User: The target is an FHA domain-containing protein from Acidimicrobiales, possibly just one domain of it: MPATYSVVVDRSVDLDEVELDDLGVEQRLSSSHALVRTELTQSELYHDIKWRLPDGTSLFVGRLADTPKMKGQRPGSVAWSRRHVTAQDQE

The starting binder is a nanobody, numbered sequentially along its chain: QVQLVESGGGLVQPGGSLRLSCAASGSDFRLFAAGWYRQAPGEQRESVASMTRTGSAFYADSVKGRFTISRDNAKNTVALQMNSLKPEDTAVYYCHAQVLIGGDFNKYWGQGTQVTVSS

Predicted structure:
């Protein structure tokens, strides 16, 4: 079952320069934060992304249980999250 | 346990080509991601080429357009095709891989293979 994950990196790393589109569908919330909907497990996603980052980069990957609340994110982020987070998929 | 064994290094003239191969062996493992690093005497080890689980490739600027990384999942091998070699490519080349064993991720290094580019 696909799930949607929040991916956060160190602010010193520009996640926009990291390709993520082969992992599934994705939405960039900021230069250090993306949402990824994927068939990978959480562990597989974490390790795949870690491999793409400079050594020592802080990395957080967590599954979204419901449509997140957000303010001030890139345009289209709210609509994307409504389409791709697990609770909306079940609706 | 998983072992990585590099092969294909050697002496080549400038402008020449070499193909490095890295074979992963062991039981009950899956090759997740792999790449090639190199280290010249007196220098730090640097990433040369990297390949993700899905086959997306990334290259150092100094080798872009000349080197091609590829993988063969059936053989658990990763290759580096090196074309238009220059003296500054002289280094020991190491295979580096991320491997999944019983649901756990592990990283391995090979022992290295020497590449020498000289006229």
């Amino acid at each position: 079952m696909p799930a949607t994950y929040s991916v956060v990196v160190d602010r010193s790393v520009d996640l926009d320069e990291v390709e993520l589109d082969d992992l599934g569908v994705e939405q960039r919330l900021s230069s250090s934060h993306a949402l990824v909907r994927t068939e990978l497990t959480q562990s597989e996603l974490y390790h795949d992304i870690k491999w793409r980052l400079p050594d020592g980069t802080s990395l957080f990957v967590g599954r979204l249980a419901d449509t997140p609340k957000m303010k001030g994110q890139r345009p289209g982020s709210v609509a994307w999250s409504r389409r791709h987070v697990t609770a909306q998929d079940q609706e | 346990q998983v072992q990585l064994v590099e092969s294909g290094g050697g002496l080549v003239q400038p402008g020449g080509s070499l193909r490095l191969s890295c074979a992963a062996s062991g039981s009950d493992f899956r090759l997740f991601a792999a790449g090639w690093y190199r280290q010249a005497p007196g220098e730090q080890r640097e990433s040369v080429a990297s390949m993700t689980r899905t086959g997306s490739a990334f290259y150092a600027d100094s080798v872009k357009g000349r080197f091609t990384i590829s993988r063969d999942n059936a053989k658990n091998t990763v290759a580096l095709q090196m074309n238009s070699l220059k003296p500054e490519d002289t280094a020991v080349y190491y295979c580096h891989a991320q491997v999944l064993i019983g649901g756990d991720f592990n990283k391995y290094w090979g022992q290295g293979t020497q590449v020498t580019v000289s006229s």

Where is the site?

Reply: It is mostly helical, comprising target D22, L23, S43, E44, H47, D48, K50, W51 and R52, plus E19 in a loop. Every structure and every judgment about binding here comes from computation, not experiment. The starting nanobody has no reliable placement on the target. Each step is compared with the parent, the best design up to that point.

User: What do M51->F, T52->K and R53->F do in the binder's CDR2?

Reply: With the parent's placement uncertain, the old residues have no known partners. The variant ranks lower. It has no dependable pose either, so contacts cannot say why.

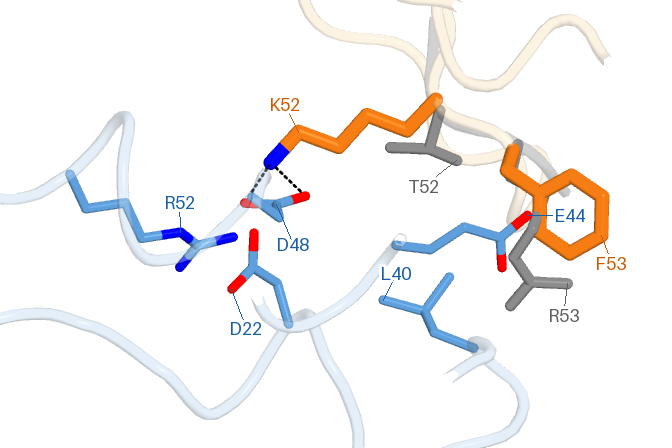
T52->K and R53->F near target D22, E44, D48 and R52, with the old binder overlaid on the new pose; old side chains are gray, new ones orange and target residues blue. In every panel, a dashed line is a polar contact in that particular model; only those that persist from model to model count as bonds in the text.

User: How about S50->P with T52->A, also in CDR2?

Reply: Neither old residue has an assignable contact. Predicted affinity falls. The pair removes two hydroxyl groups and restricts the backbone, but the model still cannot place the binder, leaving the cause open.

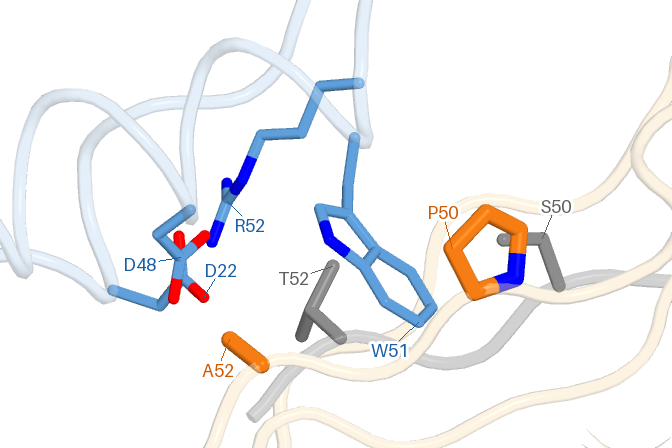
S50->P and T52->A beside target D22, D48, W51 and R52.

User: And R30->Q, F32->I and G35->D in CDR1?

Reply: What these three touch in the parent is unknown. Together they rank worse. A positive charge and an aromatic ring go and an acid arrives, but without a trustworthy pose none can be singled out.

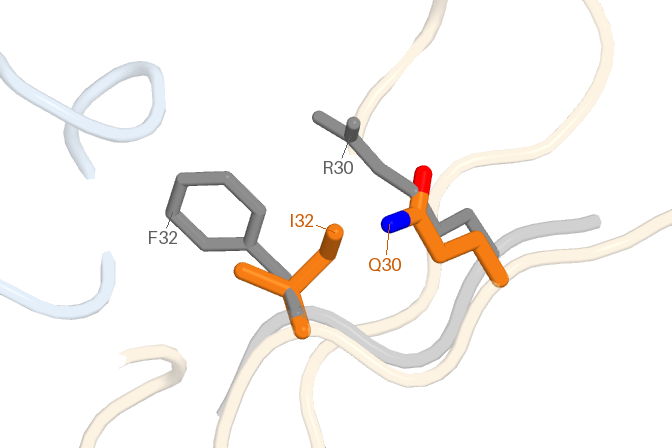
R30->Q and F32->I, with the old binder overlaid on the new pose and no target residue close enough to draw.

User: What does S50->P do alone?

Reply: Binder S50 still has no defined partner. The proline is predicted to destabilize the complex. The pose remains unresolved, so all we learn is that this substitution does not help this parent.

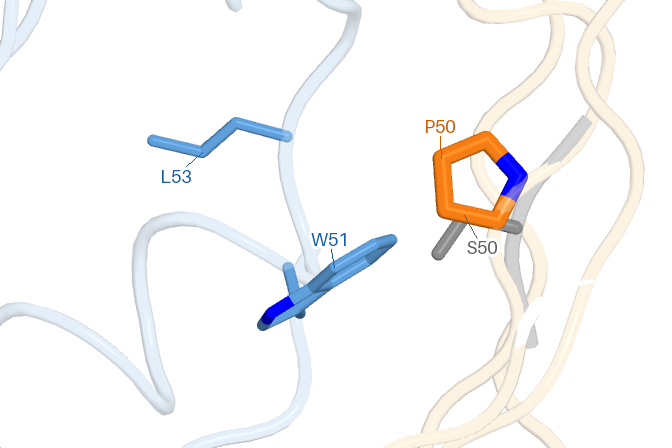
S50->P near target W51 and L53, with the old binder overlaid on the new pose.

User: What about R53->G, S56->L and F58->L in CDR2?

Reply: Again, the old residues have no contacts to go by. The modelled interface improves, and this becomes the parent. A credible pose now appears: the backbone of binder G53 hydrogen-bonds to target D48, L56 rests against target E19 and D22, and L58 lies against target R52. Glycine may let the loop approach closely while the leucines cover the carbon stretches of charged side chains, though the three effects cannot be separated.

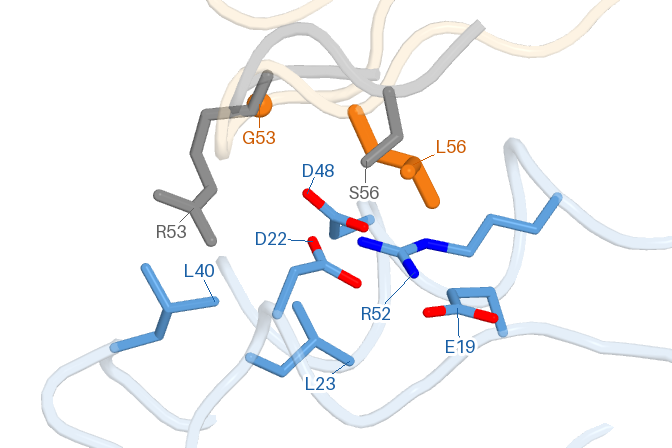
R53->G and S56->L among target E19, D22, L23, L40, D48 and R52.

User: What happens with L56->F?

Reply: The binder's leucine sits against target E19 and D22. Phenylalanine ranks lower. The pose becomes uncertain, perhaps because a broad, rigid ring fits poorly beside those acids.

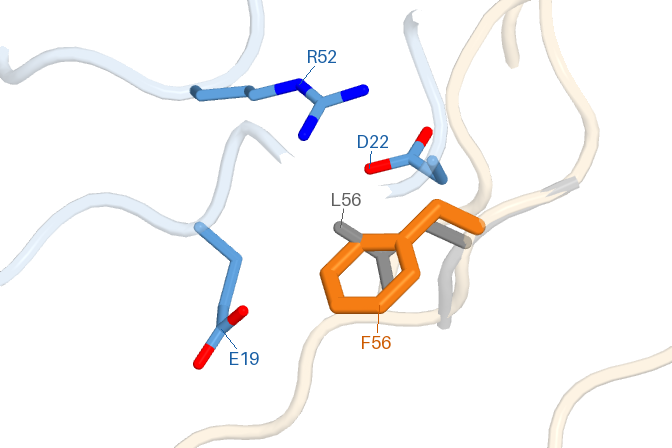
L56->F next to target E19, D22 and R52.

User: And R30->H in CDR1?

Reply: Binder R30 forms a salt bridge with target E44. On changing it, predicted affinity falls. Histidine makes no lasting contact with the target, probably because it is shorter and mostly uncharged, so it cannot replace the ion pair.

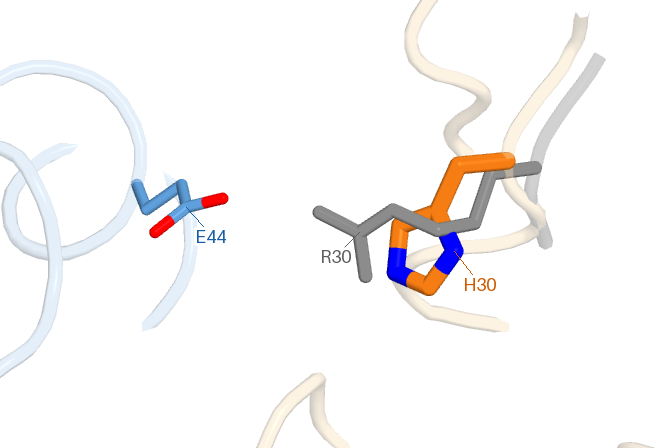
R30->H with target E44.

User: How do S50->P and T52->A fare on the current parent?

Reply: Here binder S50 touches target W51, and binder T52 touches target R52. The pair is predicted to stabilize the complex and is carried forward. P50 only grazes target W51, while A52 brushes D48, W51 and R52. Nearby, the backbone of binder M51 gains a hydrogen bond to target W51, and binder T54 gains packing on D22 while losing its L40 contact and its backbone bond to D48.

The benefit may come from the loop reseating itself. The same pair ranks worse on the starting sequence, so its value depends on the surrounding residues.

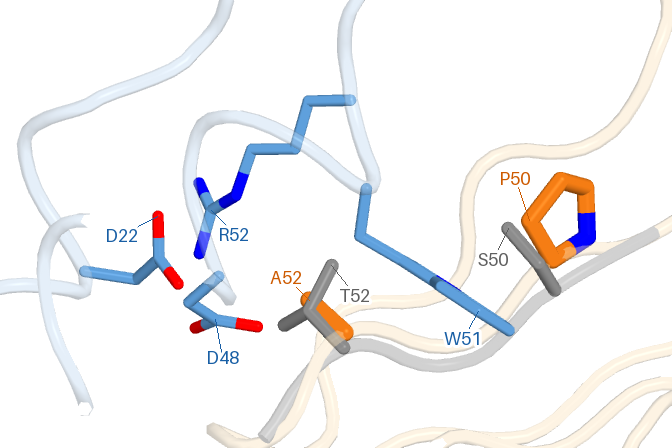
S50->P and T52->A facing target D22, D48, W51 and R52.

User: What does A52->R do?

Reply: The binder's alanine lightly touches target D48, W51 and R52. The modelled interface deteriorates sharply. No reliable pose survives. Threonine and alanine both fit here, so arginine is probably too large, and it could also repel target R52.

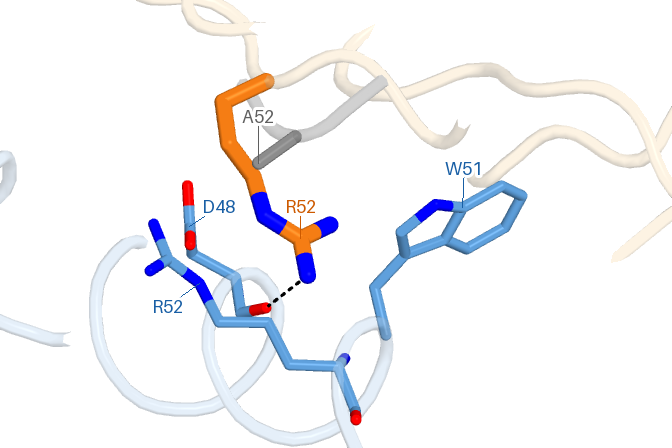
A52->R beside target D48, W51 and R52.

User: What about L56->R?

Reply: Binder L56 leans on target E19 and D22. Predicted affinity is essentially unchanged, and the parent keeps leucine. Arginine preserves that packing and adds salt bridges to target E19, D21 and D22, while binder T54 picks up contacts with L23 and D48. However, the new charge lies near target R52. That repulsion and the cost of shedding water may cancel the gains.

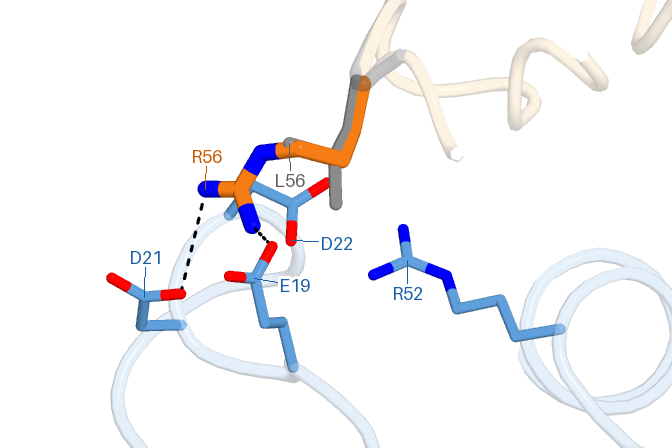
L56->R among target E19, D21, D22 and R52.

User: What does Q98->E do in CDR3?

Reply: Binder Q98 hydrogen-bonds to target H47 and lies against W51. Predicted affinity rises substantially, so E98 joins the parent. The glutamate hydrogen-bonds to and packs against both H47 and W51, and forms a salt bridge with target K50. It likely works by keeping glutamine's reach while adding a complementary charge.

CDR2 adjusts too. Binder P50 and A52 settle against target W51 and R52, respectively, and T54 regains its backbone bond to D48. The binder M51 hydrogen bond and T54's packing on D22 are lost.

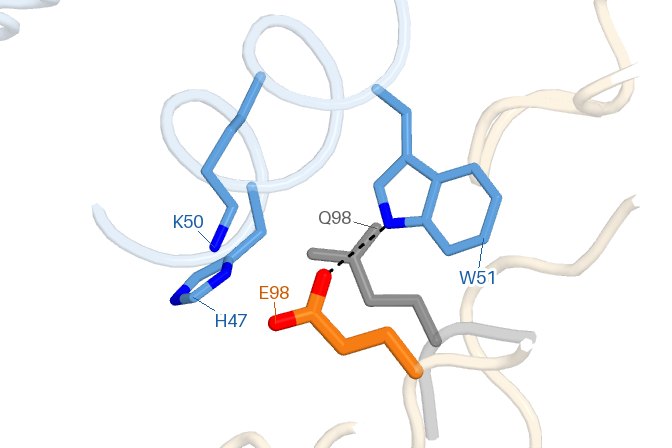
Q98->E with target H47, K50 and W51.

User: And N106->Q, further along CDR3?

Reply: Binder N106 has no consistent contact with the target. The variant ranks about level, and the parent stays. Glutamine finds no steady partner either, which probably explains why the extra length matters little.

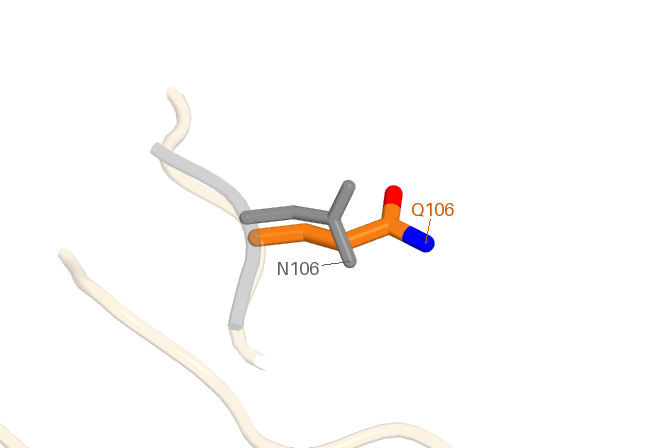
N106->Q, with no target residue near enough to show.

User: What about G35->K, L56->I and A97->Q, one in each CDR?

Reply: Binder G35 and A97 just skim target W51, and L56 now contacts E19 and R52. This combination ranks far worse. The binder can no longer be placed reliably. Two longer side chains might crowd the tryptophan, but the isoleucine could contribute as well.

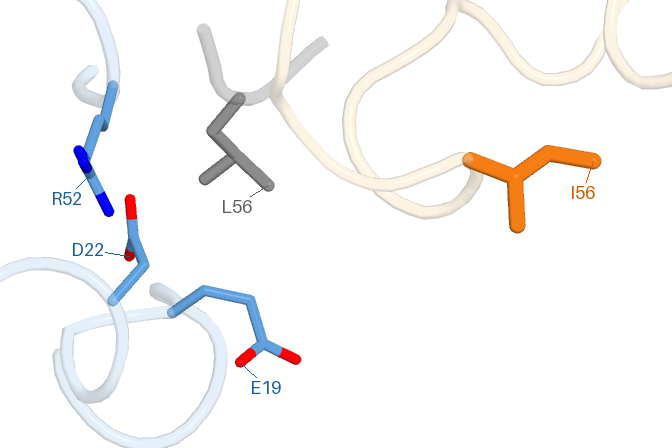
L56->I near target E19, D22 and R52, with the variant overlaid on the parent's pose.

User: How do G53->S and F105->K do?

Reply: Binder G53 bonds to target D48 through its backbone, and F105 in CDR3 covers target S43, E44 and H47. The pair is predicted to destabilize the complex greatly. The pose is left in doubt. Serine may disturb the CDR2 backbone, or lysine may be a poor replacement for the ring's flat surface; this step cannot tell them apart.

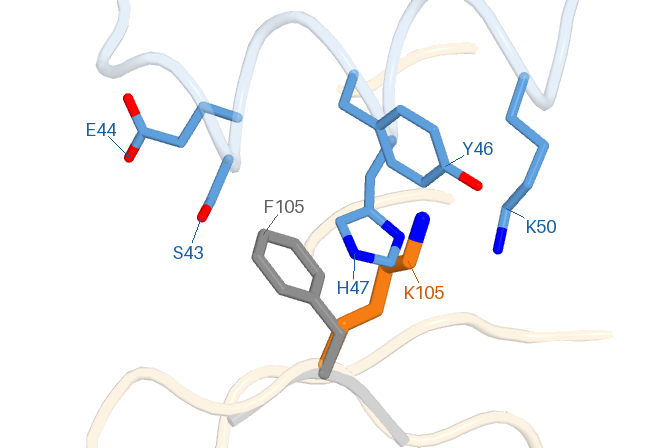
F105->K by target S43, E44, Y46, H47 and K50, with the variant overlaid on the parent's pose.

User: And G53->R with T54->R?

Reply: Both binder residues make backbone hydrogen bonds to target D48, and T54 also hydrogen-bonds to D22 and R52. Predicted affinity falls steeply. Binder R53 forms a salt bridge with D48, and R54 lies against D22 and L23, but close to the like charge of target R52. The backbone bonds disappear, and binder F32 loses its packing on E44, H47 and D48. Binder L58 gains contacts with target L53 and P54, and binder L100 with E44. The two bulky residues seem to shift the nanobody at a cost those gains cannot repay.

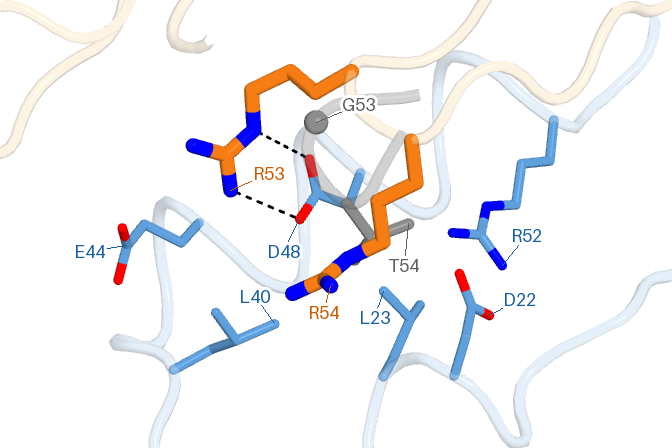
G53->R and T54->R among target D22, L23, L40, E44, D48 and R52.

User: What do A52->L, L56->I and L58->N do?

Reply: All three old binder residues press on target R52, and L56 also reaches E19. The variant ranks much lower. Its placement is unreliable. Crowding at position 52 would fit the arginine result there, though reshaping or removing the leucines could matter just as much.

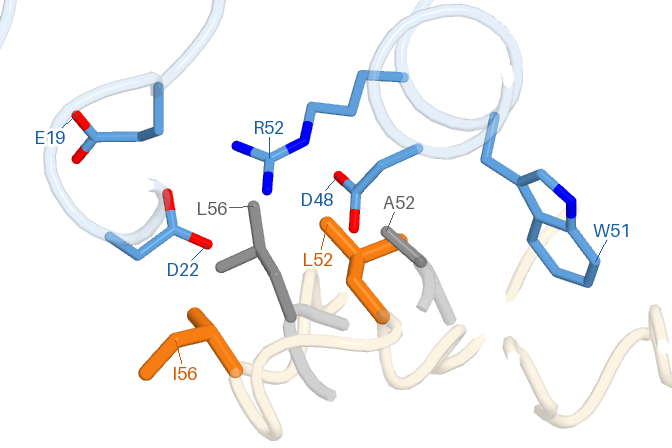
A52->L and L56->I near target E19, D22, D48, W51 and R52.

User: What about T54->E with A97->G?

Reply: Binder T54 hydrogen-bonds to target D22, R52 and D48, while A97 has only a glancing contact with W51. The modelled interface deteriorates markedly. No convincing pose emerges. Glutamate might be repelled by the two aspartates, and glycine might loosen the base of CDR3, but neither is tested alone.

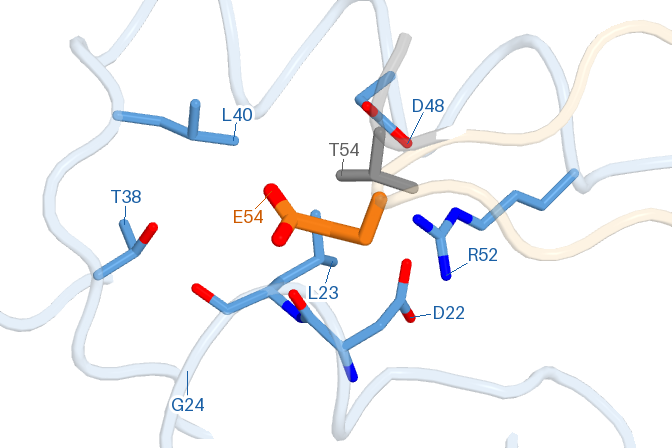
T54->E near target D22, L23, D48 and R52, with the variant overlaid on the parent's pose.

User: And P50->Y, A97->D and E98->T?

Reply: All three binder positions meet target W51, A97 only faintly, and E98 also engages H47 and K50. Together they rank far lower. The model cannot settle on a pose. Losing the glutamate's bonds is a plausible cause, as is a bulky tyrosine or a new charge near the tryptophan.

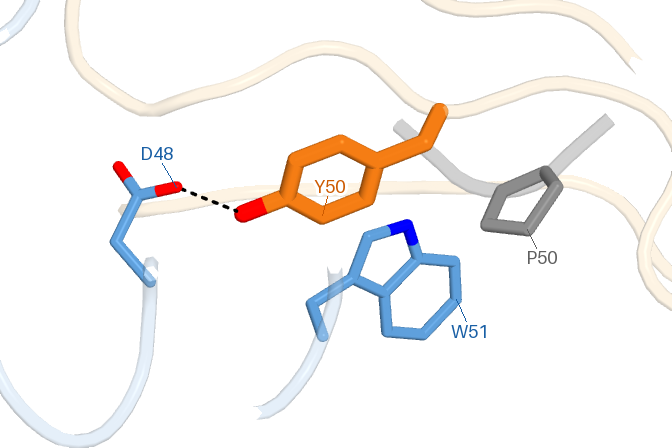
P50->Y beside target D48 and W51.

User: Which design is best overall?

Reply: The one carrying S50->P, T52->A, R53->G, S56->L, F58->L and Q98->E. It ranks far better than the start and has a confidently predicted interface.

Its sequence is: QVQLVESGGGLVQPGGSLRLSCAASGSDFRLFAAGWYRQAPGEQRESVAPMAGTGLALYADSVKGRFTISRDNAKNTVALQMNSLKPEDTAVYYCHAEVLIGGDFNKYWGQGTQVTVSS

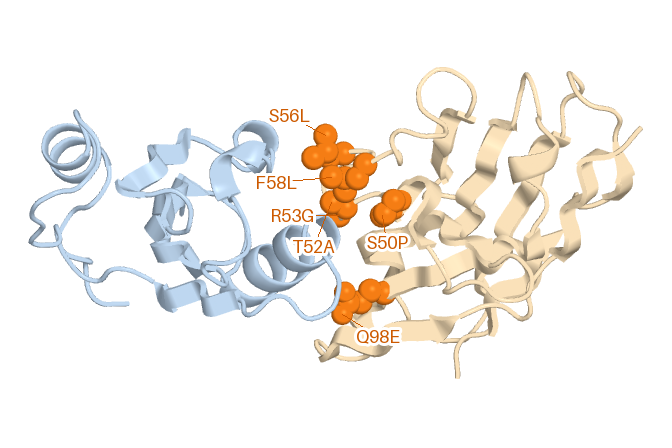
The whole final complex, with the target pale blue, the binder pale orange and side chains that differ from the start as orange spheres.

User: What does this target want from a binder?

Reply: The predictions favor two charge pairs: binder E98 with target K50, supported by hydrogen bonds to H47 and W51, and binder R30 with target E44. Single substitutions support both positions. In the model, the rings of binder F32 and F105 cover the helix around E44 and H47, while binder A33, P50 and H96 surround target W51.

In CDR2, the predictions favor compact residues: A52 against target R52, G53 offering its backbone to D48, and T54 hydrogen-bonding to D22, D48 and R52. Leucines at binder positions 56 and 58 also cover target R52, with arginine about as good at 56. Most of these CDR2 preferences rest on combined substitutions and are less certain.

They disfavor arginine at binder position 52, phenylalanine at 56 and histidine at 30. More tentatively, avoid bulk at 53 and 54 or around target W51, and do not count on an added salt bridge when it brings like charges together or displaces existing packing.